Substitutions in a nanobody against a Skermanella DUF6916 protein

The target is a DUF6916 domain-containing protein from Skermanella.

Target sequence: MTVFGSLTVETFRSEVGNVFWADCVPKPVKLKLIRLTEGMPTLREFRIPFTLIFVTPKDTLLLEGAYDFKSESGREFRQIHMSPIQSPGPMQEYQVIHN

Starting nanobody, numbered sequentially along the chain: EVQLVESGGGLVQPGGSLRLSCAASGRTSSIYRMAWYRQAPGKGRELVAGILRDGITNYADSVKGRFTISRDNAKNTLYLQMNSLRPEDTAVYYCAATLYRLEGGEPVLLSLDDYWGQGTLVTVSS

Co-folded model of the target and the binder:
């Protein structure tokens, strides 16, 4: 039975540092989650917004879009919107923003 | 330029305990994350537990409550305390390290590739 991860800051705190695979054609793409940044809860919802930073090597570029991920923890995440961002360093960075 | 040497594997009965160690040498101040992985016969390598430089830990669901990852920064040594061992925990256990450097005060990874030790065998059997 596959366990789907919730899109909450609590779930992703346990995933920082882990390897993920994005389900892509022709083969899954390996990424690493390197950073979680937490925001302040909204007054109406009391949920914590957050930003994730994933990286791949520079020779791999995933276009902006929604992706299905599997983490090395065993969790799966569906339809996560992720965008490449400009990065001068050796790795390509990607941003997931969840408000 | 990090070398990792695992130790502490062996044969243990179900329900028993072992503590694995991973001694790190070389540029250990550049370690962002250390982790234990394991590979059972006929299976792929899987994450067991990880620990970040700031002390945040994560665990595979199959080992939560039984295994504890820790690090002694003075000795540059990673530990895995394994309690309540089961036959399905039988595997070669590997230590891995992810390196970083600082750019503008922010940690930056140079590669997805980790440094790996040679592994230590744990066998859980009657």
């Amino acid at each position: 039975m596959t366990v789907f991860g919730s899109l909450t800051v609590e779930t992703f705190r346990s995933e920082v540092g882990n390897v993920f695979w994005a389900d892509c054609v022709p083969k899954p793409v390996k990424l690493k989650l390197i950073r979680l940044t937490e925001g302040m809860p909204t007054l109406r919802e009391f949920r914590i917004p957050f930003t994730l930073i994933f990286v791949t090597p520079k020779d791999t570029l995933l276009l902006e879009g929604a992706y299905d991920f599997k983490s090395e923890s065993g969790r799966e995440f569906r339809q996560i919107h992720m965008s490449p961002i400009q990065s001068p360093g050796p790795m390509q960075e990607y941003q997931v923003i969840h408000n | 330029e990090v070398q990792l040497v695992e130790s502490g594997g062996g044969l243990v009965q179900p329900g028993g305990s072992l503590r694995l160690s991973c001694a790190a040498s070389g540029r250990t101040s550049s370690i962002y994350r250390m982790a234990w992985y394991r590979q059972a016969p006929g299976k792929g390598r899987e994450l067991v537990a990880g620990i970040l430089r700031d002390g945040i830990t994560n665990y595979a669901d199959s080992v939560k409550g039984r295994f504890t990852i820790s690090r002694d920064n003075a000795k540059n040594t990673l530990y895995l305390q394994m309690n309540s061992l089961r036959p399905e925990d039988t595997a070669v256990y590997y230590c891995a390290a992810t390196l970083y450097r600082l750019e503008g005060g922010e940690p930056v990874l140079l590669s997805l590739d980790d440094y790996w030790g040679q592994g230590t065998l744990v066998t859980v059997s009657s």

All structures and binding outcomes described here are predicted by computation, and none has been measured in a laboratory.

1. L52T changes a CDR2 leucine of the binder that rests against target Val16. Predicted binding is weaker than for the starting design, which remains the current lead. The variant cannot be placed on the target with confidence, so its contacts are unknown. Threonine is shorter and more polar than leucine, and probably makes a poorer partner for a nonpolar valine.

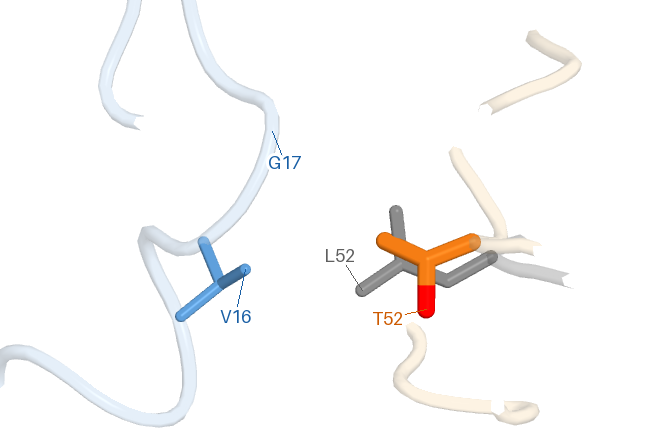
L52T near target Val16 and Gly17, with the old side chain in gray, the new one in orange and target residues in blue. Throughout, dashed lines are the polar contacts of just the one model drawn; the discussion ignores those that don't recur across predictions.

2. T98N replaces a CDR3 threonine that hydrogen-bonds to target Lys32, on a strand. This variant is predicted to bind more weakly than the starting design and is dropped. No reliable model of the complex emerges, and since asparagine can also accept a hydrogen bond from lysine, the cause is unclear.

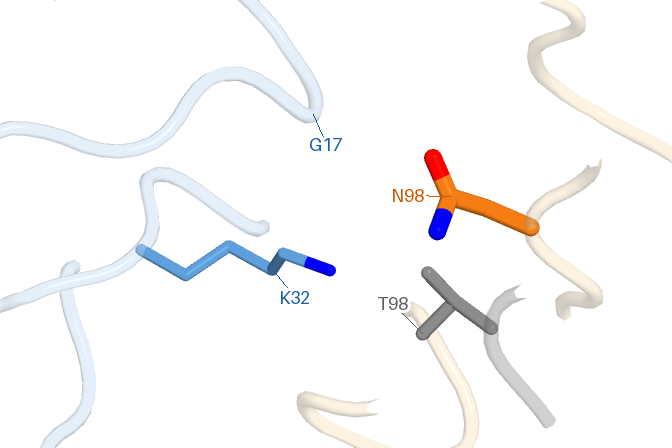
T98N with target Gly17 and Lys32.

3. Y32F removes the hydroxyl from binder Tyr32 in CDR1, a residue that hydrogen-bonds to the backbone of target Ile34. Predicted binding is stronger, and the variant becomes the current lead. Phe32 packs against Ile34 in place of the hydrogen bond. A polar group must shed water to enter an interface, so the old bond may have been worth less than a simple nonpolar contact.

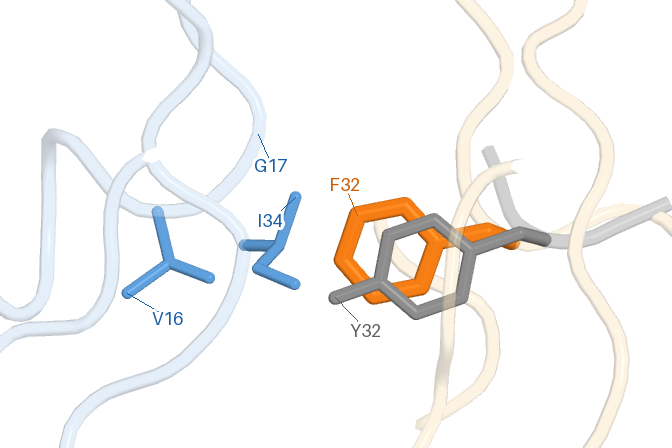
Y32F with target Val16, Gly17 and Ile34.

4. D114N neutralizes a CDR3 aspartate that forms a salt bridge with target Lys32. The variant is far inferior to the current lead by the score. Asn114 hardly reaches the lysine, and binder Leu112 loses its packing against that same residue. Asparagine is nearly the same size and shape as aspartate, which points to the negative charge as the important property.

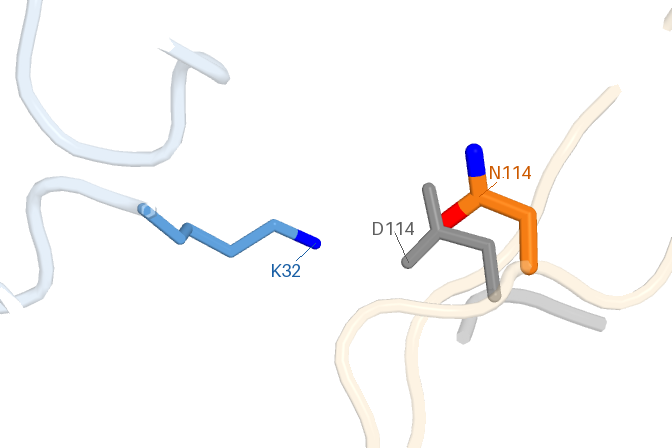
D114N beside target Lys32.

5. L112I alters a CDR3 leucine that lies among target Lys30, Leu31, Lys32, Pro57 and Met91. The variant is predicted to bind more tightly, so the current lead now carries Y32F+L112I. Ile112 keeps all those neighbors and also reaches target Val55. Isoleucine branches closer to the backbone than leucine, and that shape seems to suit this patch, where the lysines can contribute their hydrocarbon stems.

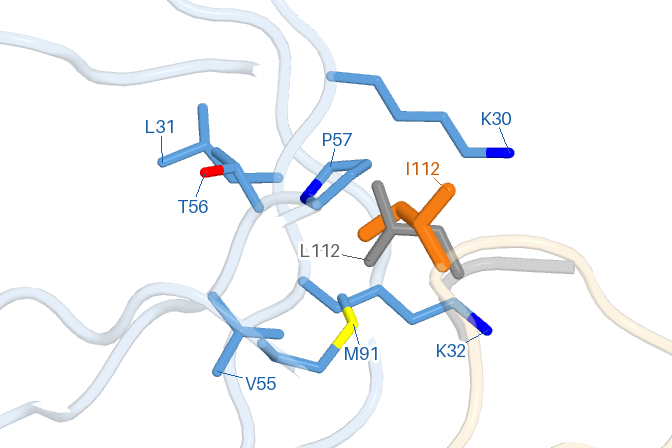
L112I among target Lys30, Leu31, Lys32, Val55, Pro57 and Met91.

6. I112E puts a carboxylate in place of the binder isoleucine that packs against target Lys30, Leu31, Lys32, Val55, Pro57 and Met91. Predicted binding is much weaker, and Ile112 stays. The variant has no dependable binding geometry. Although the nearby lysines carry positive charge, the rest of the patch is nonpolar, and burying an acid there probably costs more than the attraction repays.

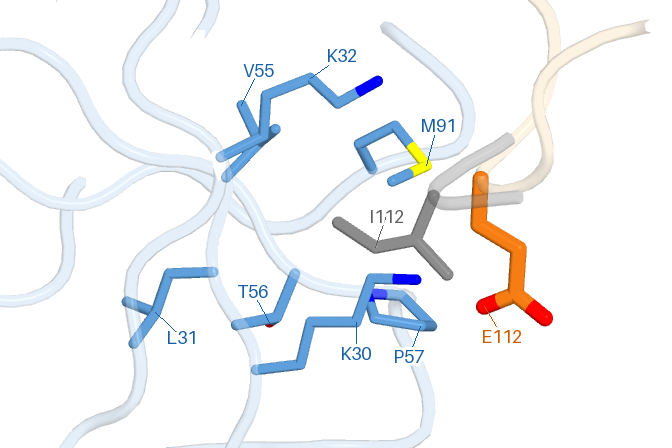
I112E among target Lys30, Leu31, Lys32, Val55, Pro57 and Met91.

7. S111W greatly enlarges a CDR3 serine that only grazes target Met91. By the score, the result is far inferior to the current lead. Trp111 makes hardly any contact with Met91 either, while binder Arg101 loses its packing with target Pro90, and binder Ile112 with target Val55. The bulky ring appears to disturb the loop without finding a surface of its own.

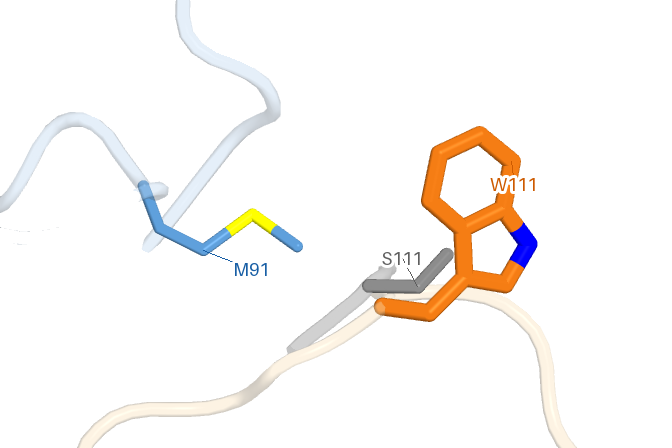
S111W beside target Met91.

8. L52Q exchanges the CDR2 leucine lying against target Val16 for glutamine. The variant is predicted to bind much more weakly and is set aside. Gln52 still touches Val16, but CDR3 loses packing: binder Arg101 with target Pro90, binder Leu109 with target Val55, and binder Ile112 with target Lys32. Together with L52T, this suggests a preference for a nonpolar side chain, though the link to the CDR3 changes is not evident.

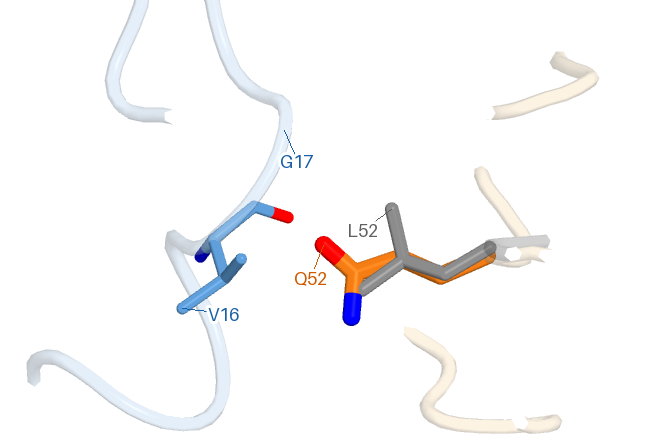
L52Q near target Val16 and Gly17.

9. P107Q replaces a CDR3 proline whose backbone hydrogen-bonds to target Arg35. Predicted binding is weaker, so the proline is kept. Gln107 loses the bond and scarcely meets Arg35. Binder Ile112 gains a backbone hydrogen bond to target Lys32 but no longer packs against Lys32, Val55 or Met91. Proline restricts backbone motion, and it may hold the loop in a shape that serves residues several positions away.

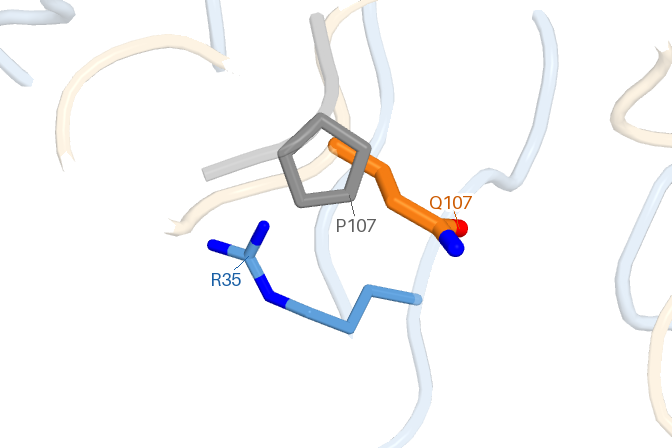
P107Q beside target Arg35.

10. D113Q removes the charge from a CDR3 aspartate that has only marginal contact with target Lys30. The score places this variant far below the current lead. Its position on the target is uncertain, and so faint an original contact does not explain so large a loss. Attraction to the nearby lysines or a role in shaping the loop are both possible.

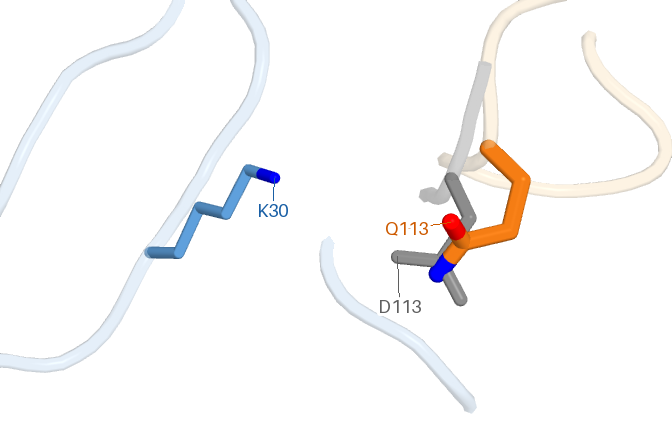
D113Q beside target Lys30.

11. R33W changes a CDR1 arginine that packs against target Gly17, hydrogen-bonds to its backbone and to target Asn18, and forms a salt bridge with target Glu72. Much weaker binding is predicted, and Arg33 is retained. The modelling does not settle on a trustworthy complex. Tryptophan is rigid and uncharged, with a single side-chain donor, so it is unlikely to reproduce the network around arginine.

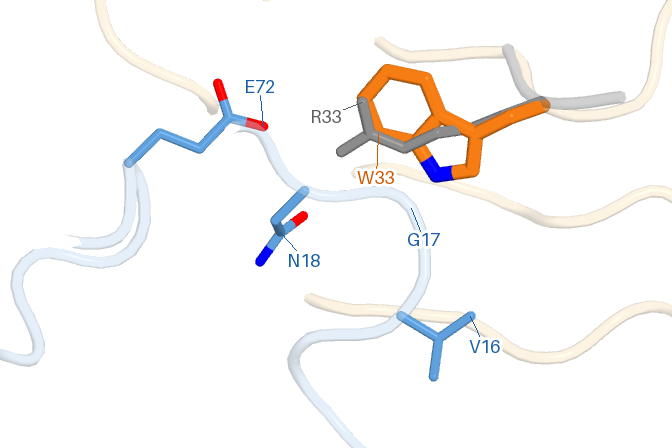
R33W, laid onto the earlier design's pose, with target Val16, Gly17, Asn18 and Glu72.

12. T98N is now made in the Y32F+L112I background, where binder Thr98 still hydrogen-bonds to target Lys32. The variant is inferior by the score, as it was in the starting background. This time the contacts can be read: Asn98 both hydrogen-bonds to Lys32 and packs against it. However, binder Arg33 now sits close to that lysine, and binder Leu109 loses target Val55. Repulsion between the two positive charges may outweigh the local gain.

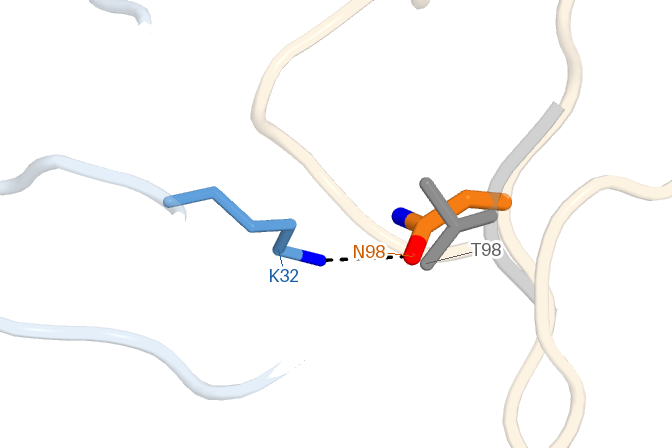
T98N beside target Lys32.

13. D114E lengthens the binder aspartate that pairs with target Lys32 by one methylene group. Predicted binding is about the same, and the current lead keeps Asp114. Glu114 forms salt bridges with both target Lys30 and Lys32 and packs against the latter, while binder Ile112 gains backbone hydrogen bonds to both. Keeping the charge seems to be what counts, and the added contacts may be offset by the cost of ordering a more flexible side chain.

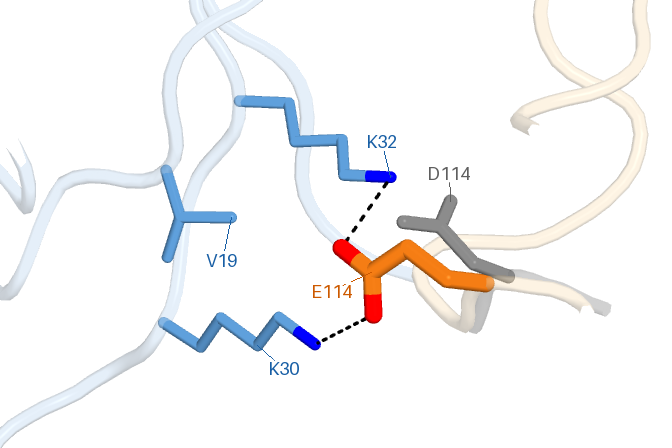
D114E with target Val19, Lys30 and Lys32.

14. D114G removes the side chain of the same binder aspartate, the salt-bridge partner of target Lys32. The variant is predicted to bind far more weakly and is discarded. No convincing bound arrangement is found. Glycine may loosen the loop, but the simplest reading of the asparagine, glutamate and glycine variants together is that position 114 needs an acid.

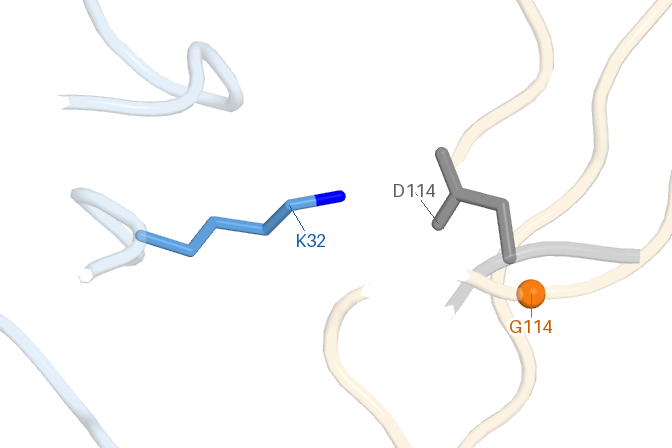
D114G beside target Lys32.

15. D113V places a branched, nonpolar residue where binder Asp113 just brushes target Lys30. Predicted binding is much weaker, leaving the current lead unchanged. The model is too uncertain to supply new contacts. A polar and a nonpolar replacement have now both fared badly, which suggests that the charge or the particular geometry of aspartate matters even with little direct contact.

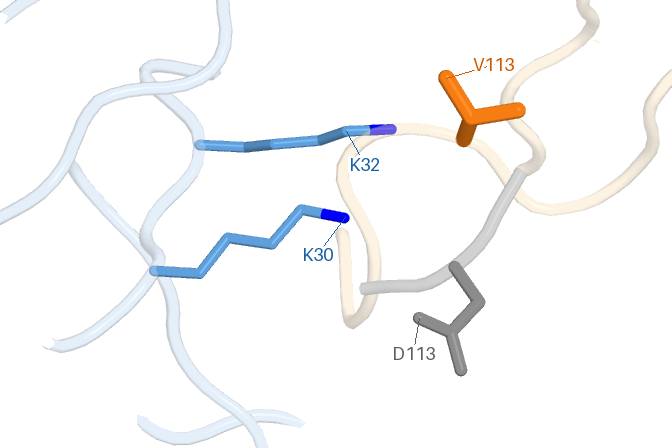
D113V, laid onto the earlier design's pose, with target Lys30 and Lys32.

16. T98S trims a methyl group from the binder threonine that hydrogen-bonds to target Lys32. The variant is roughly level with the current lead by the score and is not carried forward. Ser98 makes only glancing contact with the lysine, and binder Leu109 no longer packs against target Val55. Neither that packing nor the threonine's hydrogen bond appears to contribute much.

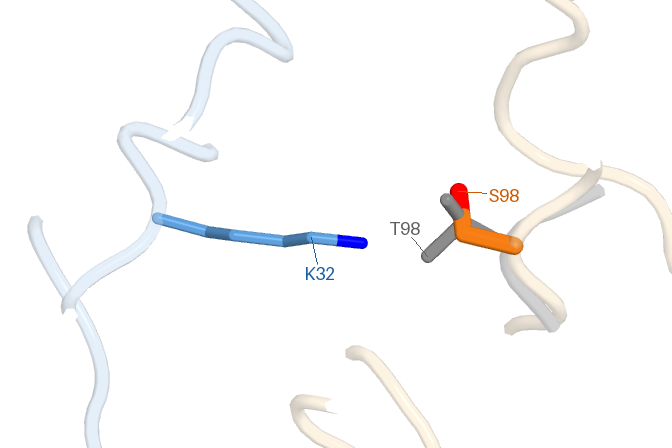
T98S beside target Lys32.

17. T98D introduces a negative charge at binder Thr98, the neutral hydrogen-bond partner of target Lys32. The variant is superior by the score, and T98D joins Y32F+L112I in the current lead. Asp98 forms a salt bridge with Lys32, although binder Leu109 and Ile112 both lose contact with target Val55. Since the similarly shaped asparagine weakens predicted binding here, the charge is the likely source of the gain. Contact with Val55 seems dispensable in this setting.

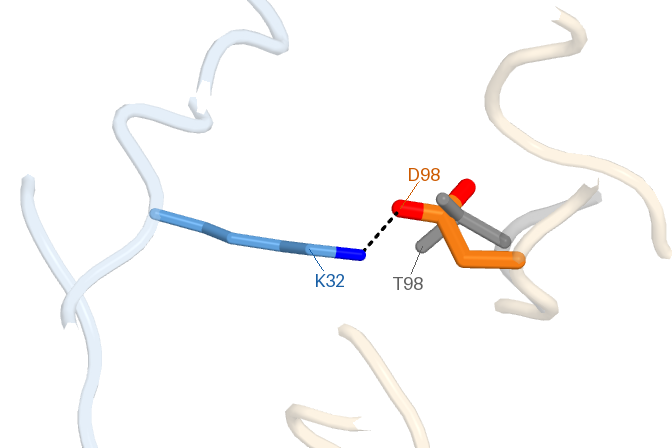
T98D beside target Lys32.

18. R33H shortens the CDR1 arginine that engages target Gly17, Asn18 and Glu72. Predicted binding is far weaker than for the current lead, which keeps Arg33. His33 preserves the packing and backbone hydrogen bond with Gly17 but loses Asn18 and the salt bridge to Glu72. Binder Tyr37 also stops packing against Glu72, and binder Asn58 trades its hydrogen bonds to target Asn18 and the Ser14 backbone for one to the Val16 backbone. As with tryptophan, the likely problem is the loss of arginine's reach and positive charge.

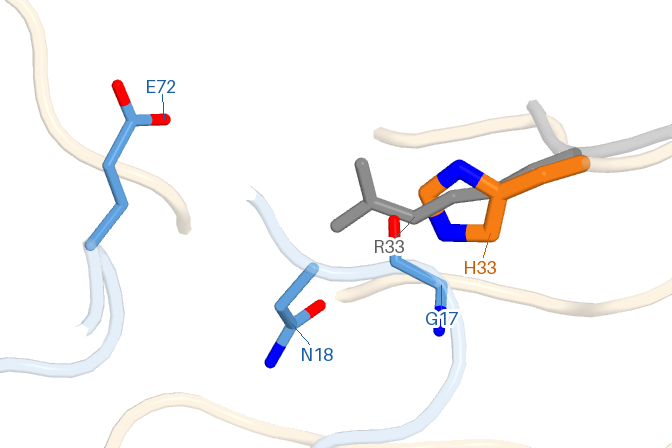
R33H with target Gly17, Asn18 and Glu72.

The best design overall is variant 17, which carries Y32F+T98D+L112I. It is predicted to bind far more tightly than the starting nanobody, and its interface is modelled with confidence.

Final sequence: EVQLVESGGGLVQPGGSLRLSCAASGRTSSIFRMAWYRQAPGKGRELVAGILRDGITNYADSVKGRFTISRDNAKNTLYLQMNSLRPEDTAVYYCAADLYRLEGGEPVLLSIDDYWGQGTLVTVSS

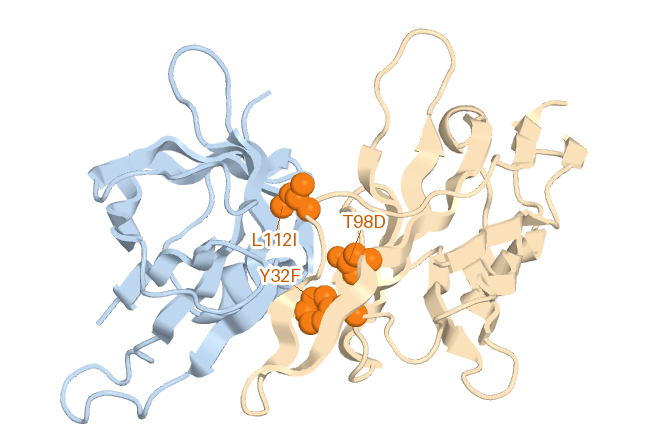
The whole final complex, with the target in pale blue, the binder in pale orange and the side chains of Y32F+T98D+L112I as orange spheres.

The predictions favor a binder that brings negative charge to the target's basic strand residues. In the final model, binder Asp98 and Asp114 pair with target Lys32, binder Asp113 with target Lys30, and binder Glu106, which is never varied, with target Arg35. Either acid serves at position 114, and aspartate is the best residue tried at 98 and 113. Beside these charges, the favored side chains are nonpolar: isoleucine at binder position 112 for the patch around target Leu31, Pro57 and Met91, and phenylalanine at 32 against target Ile34.

On the other part of the site, the predictions favor leucine at binder position 52 against target Val16, and arginine at 33 to link target Gly17, Asn18 and Glu72. Binder Tyr37, Leu47 and Asn58 support this region, while binder Arg101 and Val108 cover target Pro90 and binder Leu109 lies against target Lys32 and Ile34, though no variant tests these positions directly.

The changes to avoid, according to the predictions, are neutralizing binder position 113 or 114, placing an acid at 112, making 52 polar, putting asparagine at 98 and exchanging Arg33 for an aromatic ring. The shape of CDR3 also seems worth protecting, by keeping proline at 107 and avoiding a bulky residue at 111.